The target is 4'-phosphopantetheinyl transferase from Actinomycetes, an enzyme that loads the phosphopantetheine arm of coenzyme A onto carrier proteins. The sequence shown may be one domain of it.

Target sequence: MIEELLPDGVAAVEAFGDPPEAVLLPEEEEHVARAVDKRRREFTTGRHCARGALAKLGFPPVPLLPGPKREPGWPEGVVGSITHCNGYRAAVAARTEAVWTLGIDAEPNQPTPEGVLAAVALPREQDMVALLGGRDSSVHWDRLLFSAKESVYKSWFPLTRRWLGFEDAELVLGRDGTFTARVLVEHPVVDGRVVSGFTGRWLAREGFVVTAIAVPAR

The binder is a 68-residue helical minibinder.

Starting binder sequence: MNLAKILKDYAGINQIPESMSNEEVVEFFKELENSEAIEEIKRDKDMTTIRLVYALVKHAEKELKKSR

Predicted structure:
């Protein structure tokens, strides 16, 4: 499912549950030692998917420790992203020679609770969500917008090491399975490249919305 | 919006009674800043959930200021 959103060179592994063979490495166990069962399972399966993606790139099983902002600690020369929601886990990874930054997010294809859209969306984005919902009710565009903004953050943070609030990006969702994001704060320069926005792809399938950003290396 | 209910049902934060008003929830997060209690809430959550909680609390605070 998620591999359809991604260019060649990105390894993807997904799971529609928590397979019993999914295990943590000893170095990872400290990070879920006091977590509830739900969080422990999603963390374990997410790391299992990530190691599967790394194996497709030729890497041995390595620990993926959370950083200060809970980002996965990918091995040198790799960019990657992990996502989970109820009933779905996925991880993607690529070599930095092929992909500069990578971000994914999965959500249930269900409306956000009342009040949430106003907390995460700009006024123009709220108008866009309403317009799209009037044209296609099979997609919960508010939830998709949230997912796309998470993919933006996951692509942004590894490059910049900076926070990006929901108000700091303006997105346009396309019915063709595309989206664009414009960064509304000062545009940093990273590796000689201006970080001014992102483009991505999305799908709605099997009760999920899934978003992905993969920016090719130069 | 009903902030306590959203945090429980949508973000999986069970440490806040559903009976708390939006103002009380906002004060709860401010008073517990840097506390062991707030770190325990964060420990079980991924960054997506933490970002959502921050956005919800910030939005509720803005709405409370408009009503004063």
């Amino acid at each position: 499912m998620i591999e359809e959103l991604l260019p060649d060179g990105v390894a993807a592994v997904e799971a529609f549950g928590d397979p019993p063979e999914a295990v943590l490495l000893p170095e990872e166990e400290e990070h879920v030692a006091r977590a509830v069962d739900k969080r422990r399972r999603e963390f374990t399966t997410g790391r299992h998917c990530a190691r599967g993606a790394l194996a497709k790139l030729g890497f041995p099983p390595v620990p993926l420790l959370p950083g200060p902002k809970r980002e996965p600690g990918w091995p040198e020369g790799v960019v990657g992203s992990i996502t989970h929601c109820n009933g779905y886990r996925a991880a993607v990874a690529a070599r930095t020679e092929a992909v500069w930054t990578l971000g994914i997010d999965a959500e249930p294809n269900q409306p956000t609770p009342e009040g949430v859209l106003a907390a995460v969306a700009l006024p123009r984005e709220q108008d866009m969500v309403a317009l799209l919902g009037g044209r296609d009710s099979s997609v919960h565009w508010d939830r998709l917008l949230f997912s796309a903004k998470e993919s933006v953050y996951k692509s942004w943070f590894p490059l910049t090491r900076r926070w990006l609030g929901f108000e700091d990006a303006e997105l346009v969702l396309g019915r063709d399975g595309t989206f664009t994001a414009r960064v509304l704060v000062e545009h940093p320069v990273v590796d000689g490249r201006v970080v001014s926005g992102f483009t991505g792809r999305w799908l709605a399938r099997e009760g999920f919305v899934v978003t992905a950003i993969a920016v090719p290396a130069r | 919006m009903n902030l306590a209910k959203i945090l429980k049902d949508y973000a999986g934060i069970n440490q806040i009674p559903e009976s708390m008003s939006n103002e009380e929830v906002v004060e709860f997060f401010k008073e517990l800043e840097n506390s062991e209690a707030i770190e325990e809430i964060k420990r079980d959550k991924d960054m997506t959930t933490i970002r959502l909680v921050y956005a919800l609390v910030k939005h509720a605070e803005k709405e409370l200021k408009k009503s004063r």

The site mixes charge and grease. Arg34, Arg39, Lys69, Arg70 and Arg143 of the target are positive; Glu42, Glu150 and Glu167 are negative; Val116, Phe146, Tyr153, Trp163 and Phe166 offer apolar or aromatic surface. The binder meets it mainly through helix 4, with helices 1 and 3 alongside. Structures and outcomes here are all computed, none measured: every verdict on binding comes from a predicted interface score. Each variant is compared with the current lead, which at first is the starting design.

### Variant 1: the first residue

Problem: Binder Met1, in a loop, rests against target Gly115. What does Met1Phe do?

Solution: The predicted effect is neutral, and the starting design remains the current lead. Phe1 still sits against Gly115. Binder Met47 gains contact with Tyr153 and Trp163, while Tyr10 loses its hydrogen bond to Arg143. Both side chains at position 1 are apolar, which probably explains the small difference.

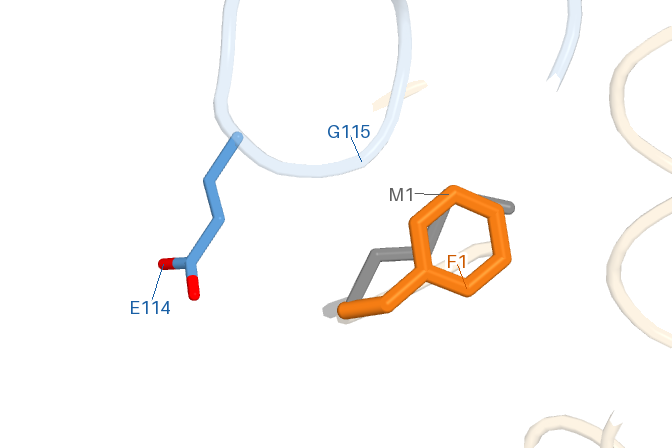
Met1Phe in close-up, with the old side chain gray, the new one orange, and target residues Glu114 and Gly115 blue. Only one of the repeated predictions is pictured each time, with dashes for its possible hydrogen bonds; a bond that most other predictions lack is treated as absent in the text.

### Variant 2: three mutations along helix 4

Problem: Ile50 touches target Arg70, Ala55 touches Phe166, and Leu56 touches Val116. What follows from Ile50Leu, Ala55Ser and Leu56Lys together?

Solution: The trio is expected to reduce affinity sharply, so the lead stays. The model no longer places the binder reliably, leaving no new contacts to read. A likely contributor is Leu56Lys, which puts a charge where an apolar side chain met Val116, but the mutations are not separated here.

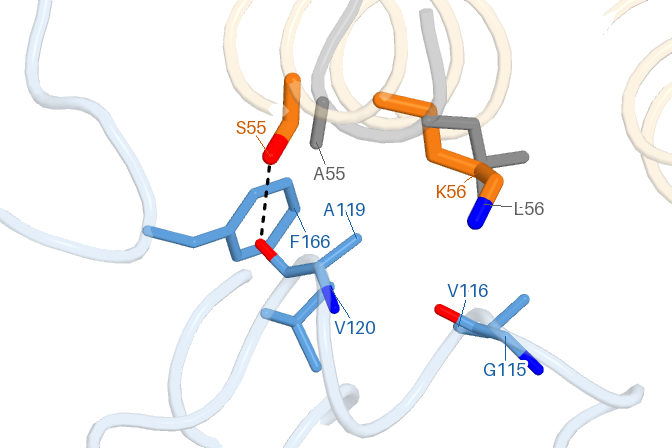
Ala55Ser and Leu56Lys, with target residues Gly115, Val116, Ala119, Val120 and Phe166.

### Variant 3: one positive charge for another

Problem: Binder Arg43, on helix 3, lies against target Arg34 despite their like charges. Does Arg43Lys change the picture?

Solution: Hardly: the predicted effect is neutral and the lead is kept. Lys43 is still near Arg34, and its backbone now hydrogen-bonds to Arg70. Elsewhere, Ile6 loses Val116, and Met47 trades Arg70 for Tyr153. The charge is the same before and after, which may be why little changes.

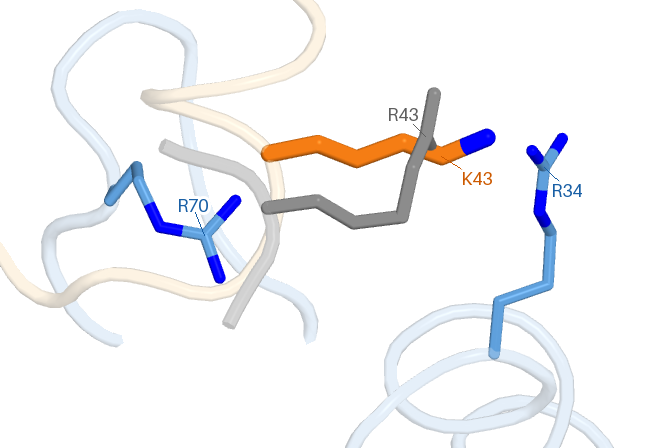
Arg43Lys, with target residues Arg34 and Arg70.

### Variant 4: helix 3 and helix 4 together

Problem: Asp44 only grazes the target around Arg34 to Val36 and Arg39, Tyr54 lies on Trp163, and Ala55 lies on Phe166. What do Asp44Asn, Tyr54Phe and Ala55Asp do in combination?

Solution: The combination is expected to reduce affinity, and the lead is unchanged. Asn44 hydrogen-bonds to the backbone of Val36, and binder Glu36 forms a salt bridge with Arg34. Against that, Phe54 has only slight contact with Trp163, and Ile6 and Met47 lose contacts. Asp55 still touches Phe166 but sits near Glu167, so repulsion between like charges may contribute.

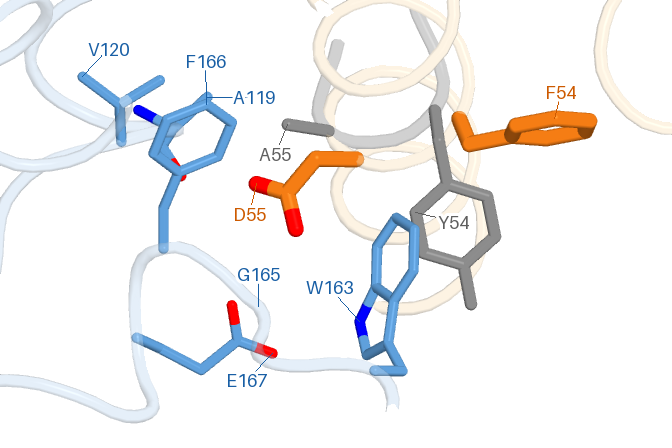
Ala55Asp and Tyr54Phe, with target residues Ala119, Val120, Trp163, Gly165, Phe166 and Glu167.

### Variant 5: trimming the center of helix 4

Problem: Arg51 makes a salt bridge with target Glu150, hydrogen-bonds to the backbone of Leu164, and lies against Glu150, Tyr153, Trp163 and Phe166. Leu52 meets Phe146; Glu40 merely brushes Arg34. What happens with Glu40Pro, Arg51Gly and Leu52Val?

Solution: The predicted effect is strongly negative, and the lead holds. No dependable placement of the binder remains, so its contacts cannot be compared. Glycine has no side chain to replace what Arg51 did, a plausible part of the loss, though the other two mutations may share in it.

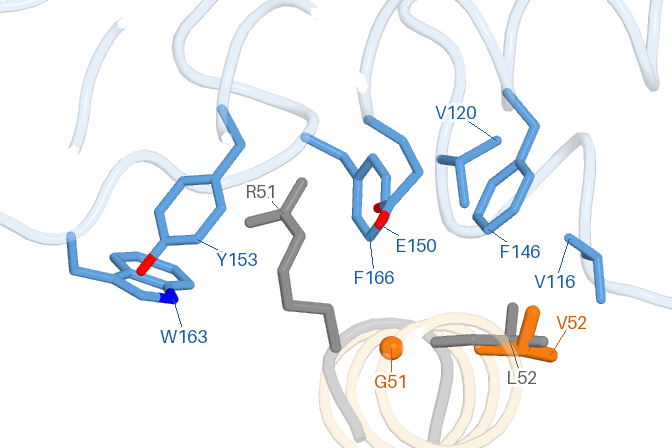
Arg51Gly and Leu52Val, with target residues Val116, Val120, Phe146, Glu150, Tyr153, Trp163 and Phe166.

### Variant 6: reversing a charge on helix 3

Problem: The backbone of binder Lys42 hydrogen-bonds to target Arg70. Does Lys42Glu matter?

Solution: Little change is predicted, and the lead stands. Glu42 of the binder keeps the backbone hydrogen bond to Arg70. Met47 swaps Arg70 for Tyr153, and Asp46 no longer lies against His84. Since the bond comes from the backbone, the side chain's charge probably counts for little.

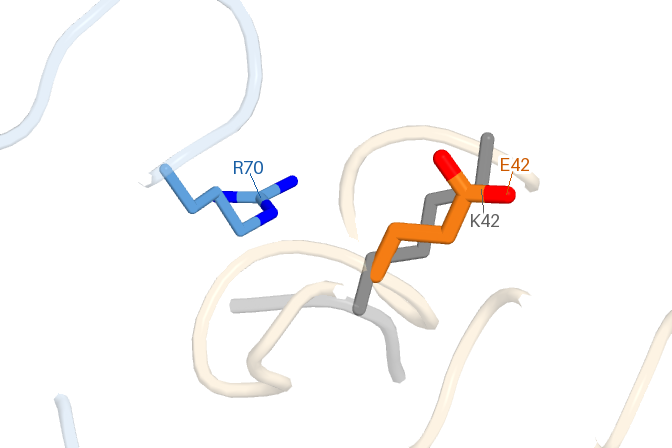
Lys42Glu, with target residue Arg70.

### Variant 7: an aromatic at position 51

Problem: Arg51 combines its salt bridge to Glu150 and its hydrogen bond to Leu164's backbone with broad contact on Tyr153, Trp163 and Phe166. Can Arg51Phe, also large, stand in?

Solution: Not according to the prediction: affinity is expected to fall sharply, and the lead is retained. Phe51 still touches Glu150, Tyr153, Trp163 and Phe166, but the salt bridge and hydrogen bond are gone. The likely reason is that phenylalanine supplies bulk without the positive charge that answers Glu150.

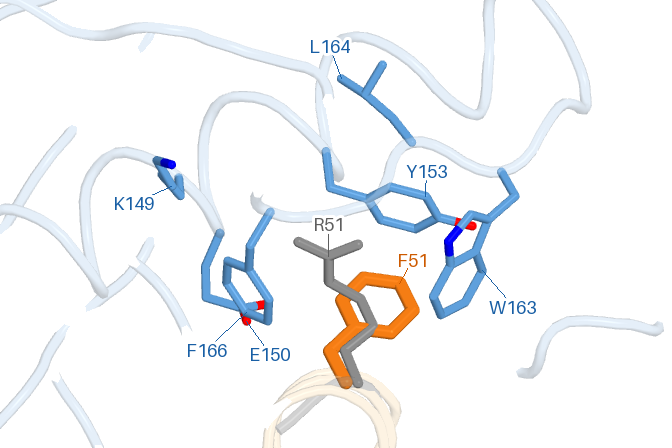
Arg51Phe, with target residues Lys149, Glu150, Tyr153, Trp163, Leu164 and Phe166.

### Variant 8: one mutation on each helix

Problem: Ile6 and Leu56 both meet target Val116, while Arg43 lies near Arg34. What is the result of Ile6Val, Arg43Tyr and Leu56Trp?

Solution: The set is expected to reduce affinity greatly, leaving the lead in place. Tyr43 makes fresh contacts with His31, Arg34 and Ala35 and hydrogen-bonds to the backbone of Ala33 and Arg34. Trp56 keeps Val116, but Val6 has no lasting contact, and Tyr10 loses Val116 and Arg143. Tryptophan's extra size may push helix 1 away, though the variant cannot single it out.

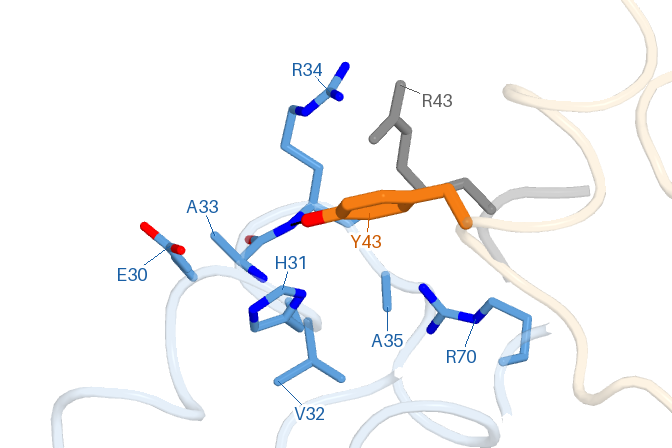
Arg43Tyr, with target residues Glu30, His31, Val32, Ala33, Arg34, Ala35 and Arg70.

### Variant 9: three edge positions

Problem: Lys45 has slight contact with Arg39 and Arg70, Tyr54 lies on Trp163, and His59 touches Ala118 and Ala119. How does the design take Lys45Asn, Tyr54Arg and His59Ile?

Solution: The predicted effect is neutral overall, so the lead does not move. Asn45 is as lightly engaged as before, Arg54 still covers Trp163, and Ile59 keeps Ala119 but not Ala118. Ile6 loses Val116. Arginine's long side chain can probably cover an aromatic ring much as tyrosine does, though opposing effects could also be canceling.

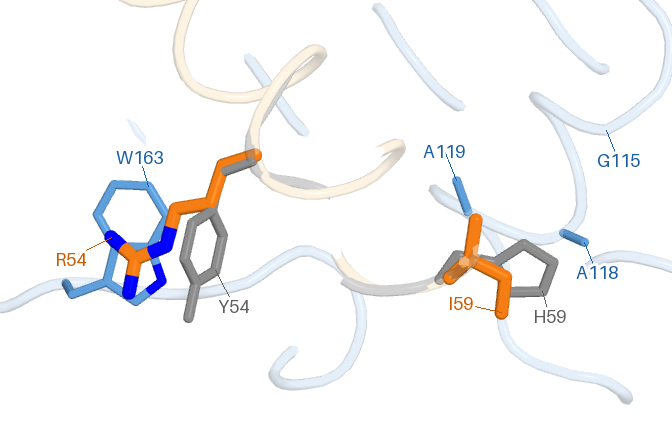
His59Ile and Tyr54Arg, with target residues Gly115, Ala118, Ala119 and Trp163.

### Variant 10: a negative charge at position 47

Problem: Met47, at the start of helix 4, touches target Lys69 and Arg70. What does Met47Glu do?

Solution: This mutation is expected to enhance affinity, and the variant becomes the current lead. Glu47 itself makes only light contact with Lys69 and Arg70. Asp44 gains a hydrogen bond to the backbone of Val36, and Lys45 a backbone one to Arg70, while Ile6 and Tyr54 lose contacts. A negative side chain near two positive ones is the likely advantage.

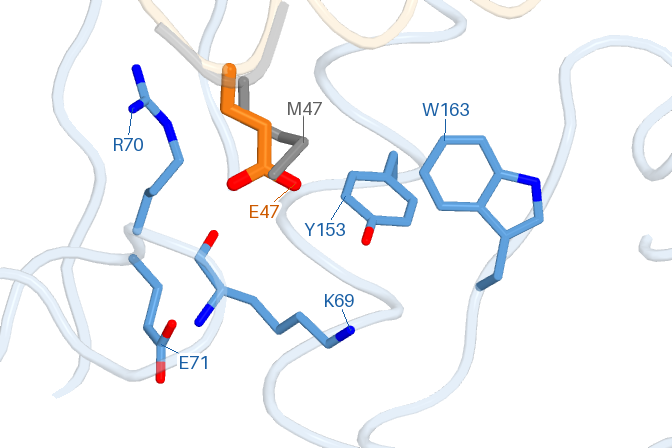
Met47Glu, with target residues Lys69, Arg70, Glu71, Tyr153 and Trp163.

### Variant 11: the loop before helix 4

Problem: In the current lead, Lys45's backbone hydrogen-bonds to target Arg70. Does Lys45Thr disturb this?

Solution: No real shift in affinity is predicted, and the Met47Glu design remains the lead. Thr45 preserves the backbone bond, although Asp46 loses its hydrogen bond to His84. The side chain at 45 probably matters little because the backbone makes the contact.

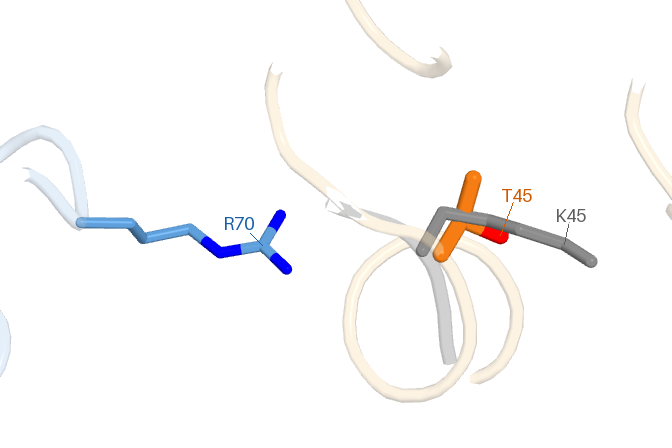
Lys45Thr, with target residue Arg70.

### Variant 12: helix 3 and the tail

Problem: Asp44 hydrogen-bonds to the backbone of target Val36 and lies against it. Ser67 and Arg68, at the far end of the chain, have no lasting target contact. What do Asp44Asn, Ser67Ala and Arg68Gln bring?

Solution: Together they have a positive predicted effect, and all three join Met47Glu in the new current lead. Asn44 keeps both contacts with Val36, the tail stays free of the target, and Glu36 gains a salt bridge with Arg34. Asparagine is polar enough to hold the bond without a charge, but the contacts don't show which mutation brings the gain.

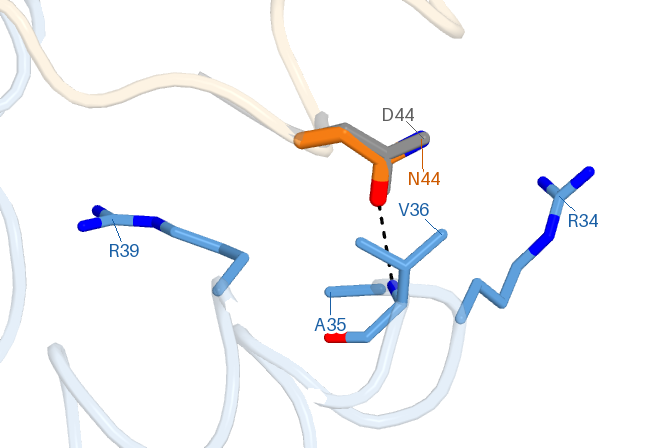
Asp44Asn, with target residues Arg34, Ala35, Val36 and Arg39.

### Variant 13: a charge beside Glu42

Problem: Binder Asp46 hydrogen-bonds to target His84 but sits near like-charged Glu42. Is Asp46Ser a better compromise?

Solution: It comes out level in the prediction, so the lead is not replaced. Ser46 only skims Arg39, Glu42, Arg70 and His84. Losing the hydrogen bond and easing the repulsion may roughly cancel.

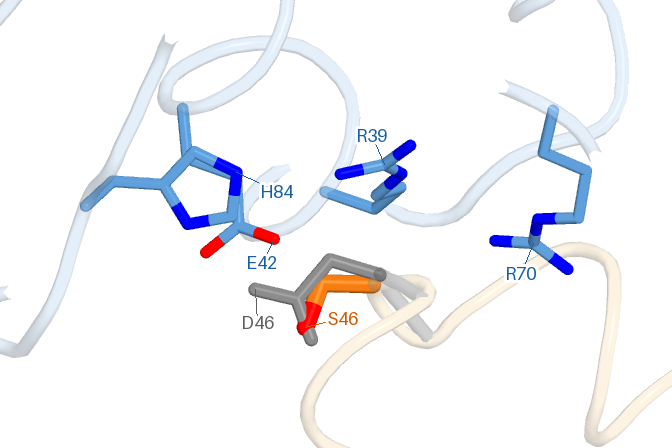
Asp46Ser, with target residues Arg39, Glu42, Arg70 and His84.

### Variant 14: helix 1 joins in

Problem: Tyr10 touches Pro113, Val116 and Arg143 and hydrogen-bonds to Arg143. Ala11 has no lasting target contact, and Asp46 is as before. What if Tyr10Leu, Ala11Pro and Asp46Ser come together?

Solution: A large drop in affinity is predicted, and the lead survives. Leu10 has no steady contact, Pro11 just grazes Lys38, Ser46 again touches lightly, and Glu36 loses its salt bridge. Asp46Ser alone is neutral, so suspicion falls on the helix 1 pair; leucine lacks tyrosine's hydroxyl and ring, but Ala11Pro may matter too.

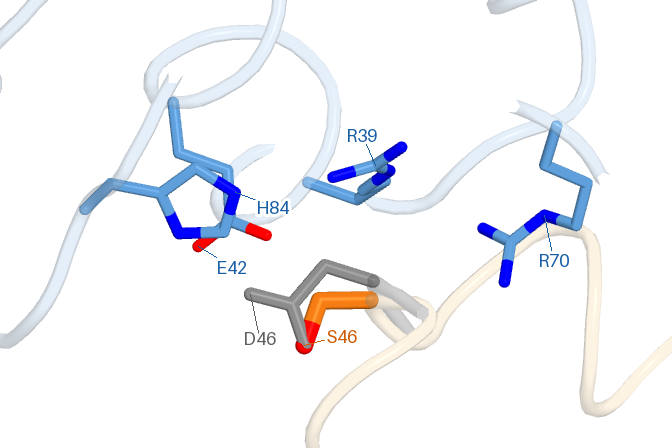
Asp46Ser, with target residues Arg39, Glu42, Arg70 and His84.

### Variant 15: more bulk at position 52

Problem: Leu52 lies against target Phe146. Does the larger ring of Leu52Phe help?

Solution: The mutation is expected to reduce affinity sharply, and the lead is untouched. Yet Phe52 reaches Val116, Phe146 and Phe166, and Lys62 gains a salt bridge with Glu167. Met1 loses Gly115, Tyr10 its bond to Arg143, and Glu36 its salt bridge. The added size may shift the binder at its edges.

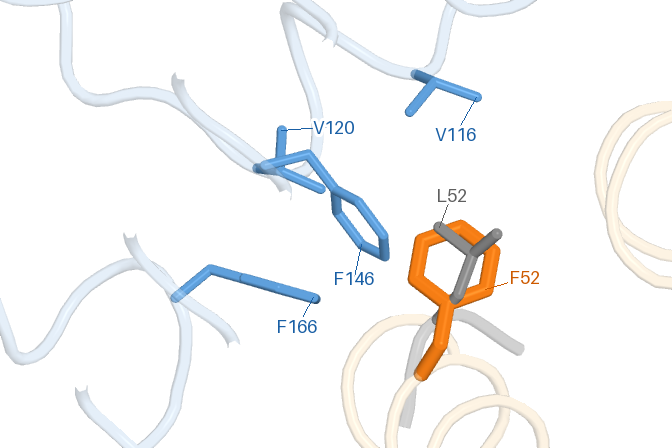
Leu52Phe, with target residues Val116, Val120, Phe146 and Phe166.

### Variant 16: a change of shape at position 50

Problem: In the current lead, Ile50 has no steady contact with the target. What does Ile50Leu do by itself?

Solution: The predicted effect is positive, and the mutation is carried forward. Leu50 lies against Arg70, though Glu36 loses its salt bridge with Arg34. Leucine matches isoleucine in size and polarity, so its different shape is the probable reason.

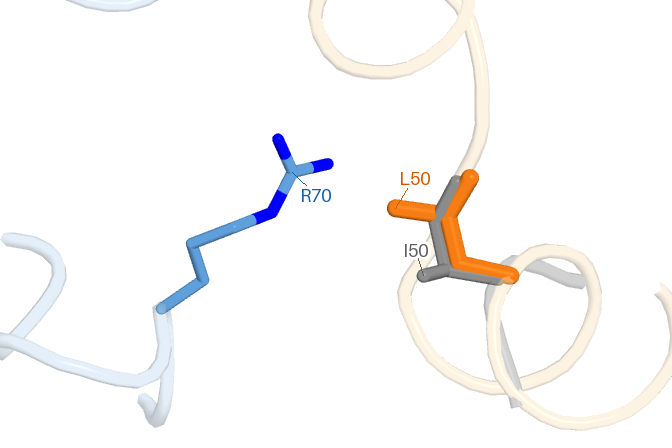
Ile50Leu, with target residue Arg70.

### The best design and what this target wants

The best design overall carries Met47Glu, Asp44Asn, Ser67Ala, Arg68Gln and Ile50Leu, and its predicted affinity is far better than the starting design's.

Final binder sequence: MNLAKILKDYAGINQIPESMSNEEVVEFFKELENSEAIEEIKRNKDETTLRLVYALVKHAEKELKKAQ

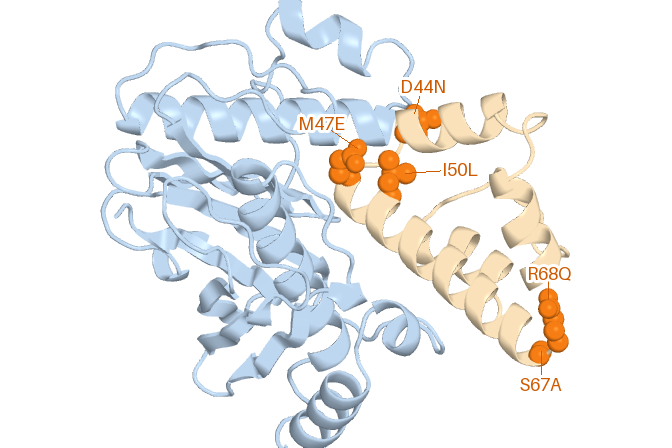
The whole final complex, target pale blue and binder pale orange, with side chains that differ from the start as orange spheres.

The predictions favor a binder built around helix 4. Position 51 wants arginine, whose charge answers Glu150 while its length covers the nearby aromatics; phenylalanine alone is costly. Position 52 wants leucine against Phe146, not a larger ring. Position 47 favors glutamate, which pairs with Arg70 in the final model, and position 50 favors leucine, at least once Glu47 is present.

Other lessons are less certain because mutations came together. Tyr10 seems worth keeping, as do the small apolar Ala55 and the mid-sized apolar Leu56. Asn44 belongs to one improved set and one weakened set, so its own value is open.

Positions 1, 42, 45 and 46 tolerate the single mutations tried, as does 43 with lysine. Where the backbone makes the bond, as at 42 and 45, the side chain looks free to vary. Best avoided are losing the charge at 51 and adding bulk at 52; a negative charge near Glu167 is also suspect.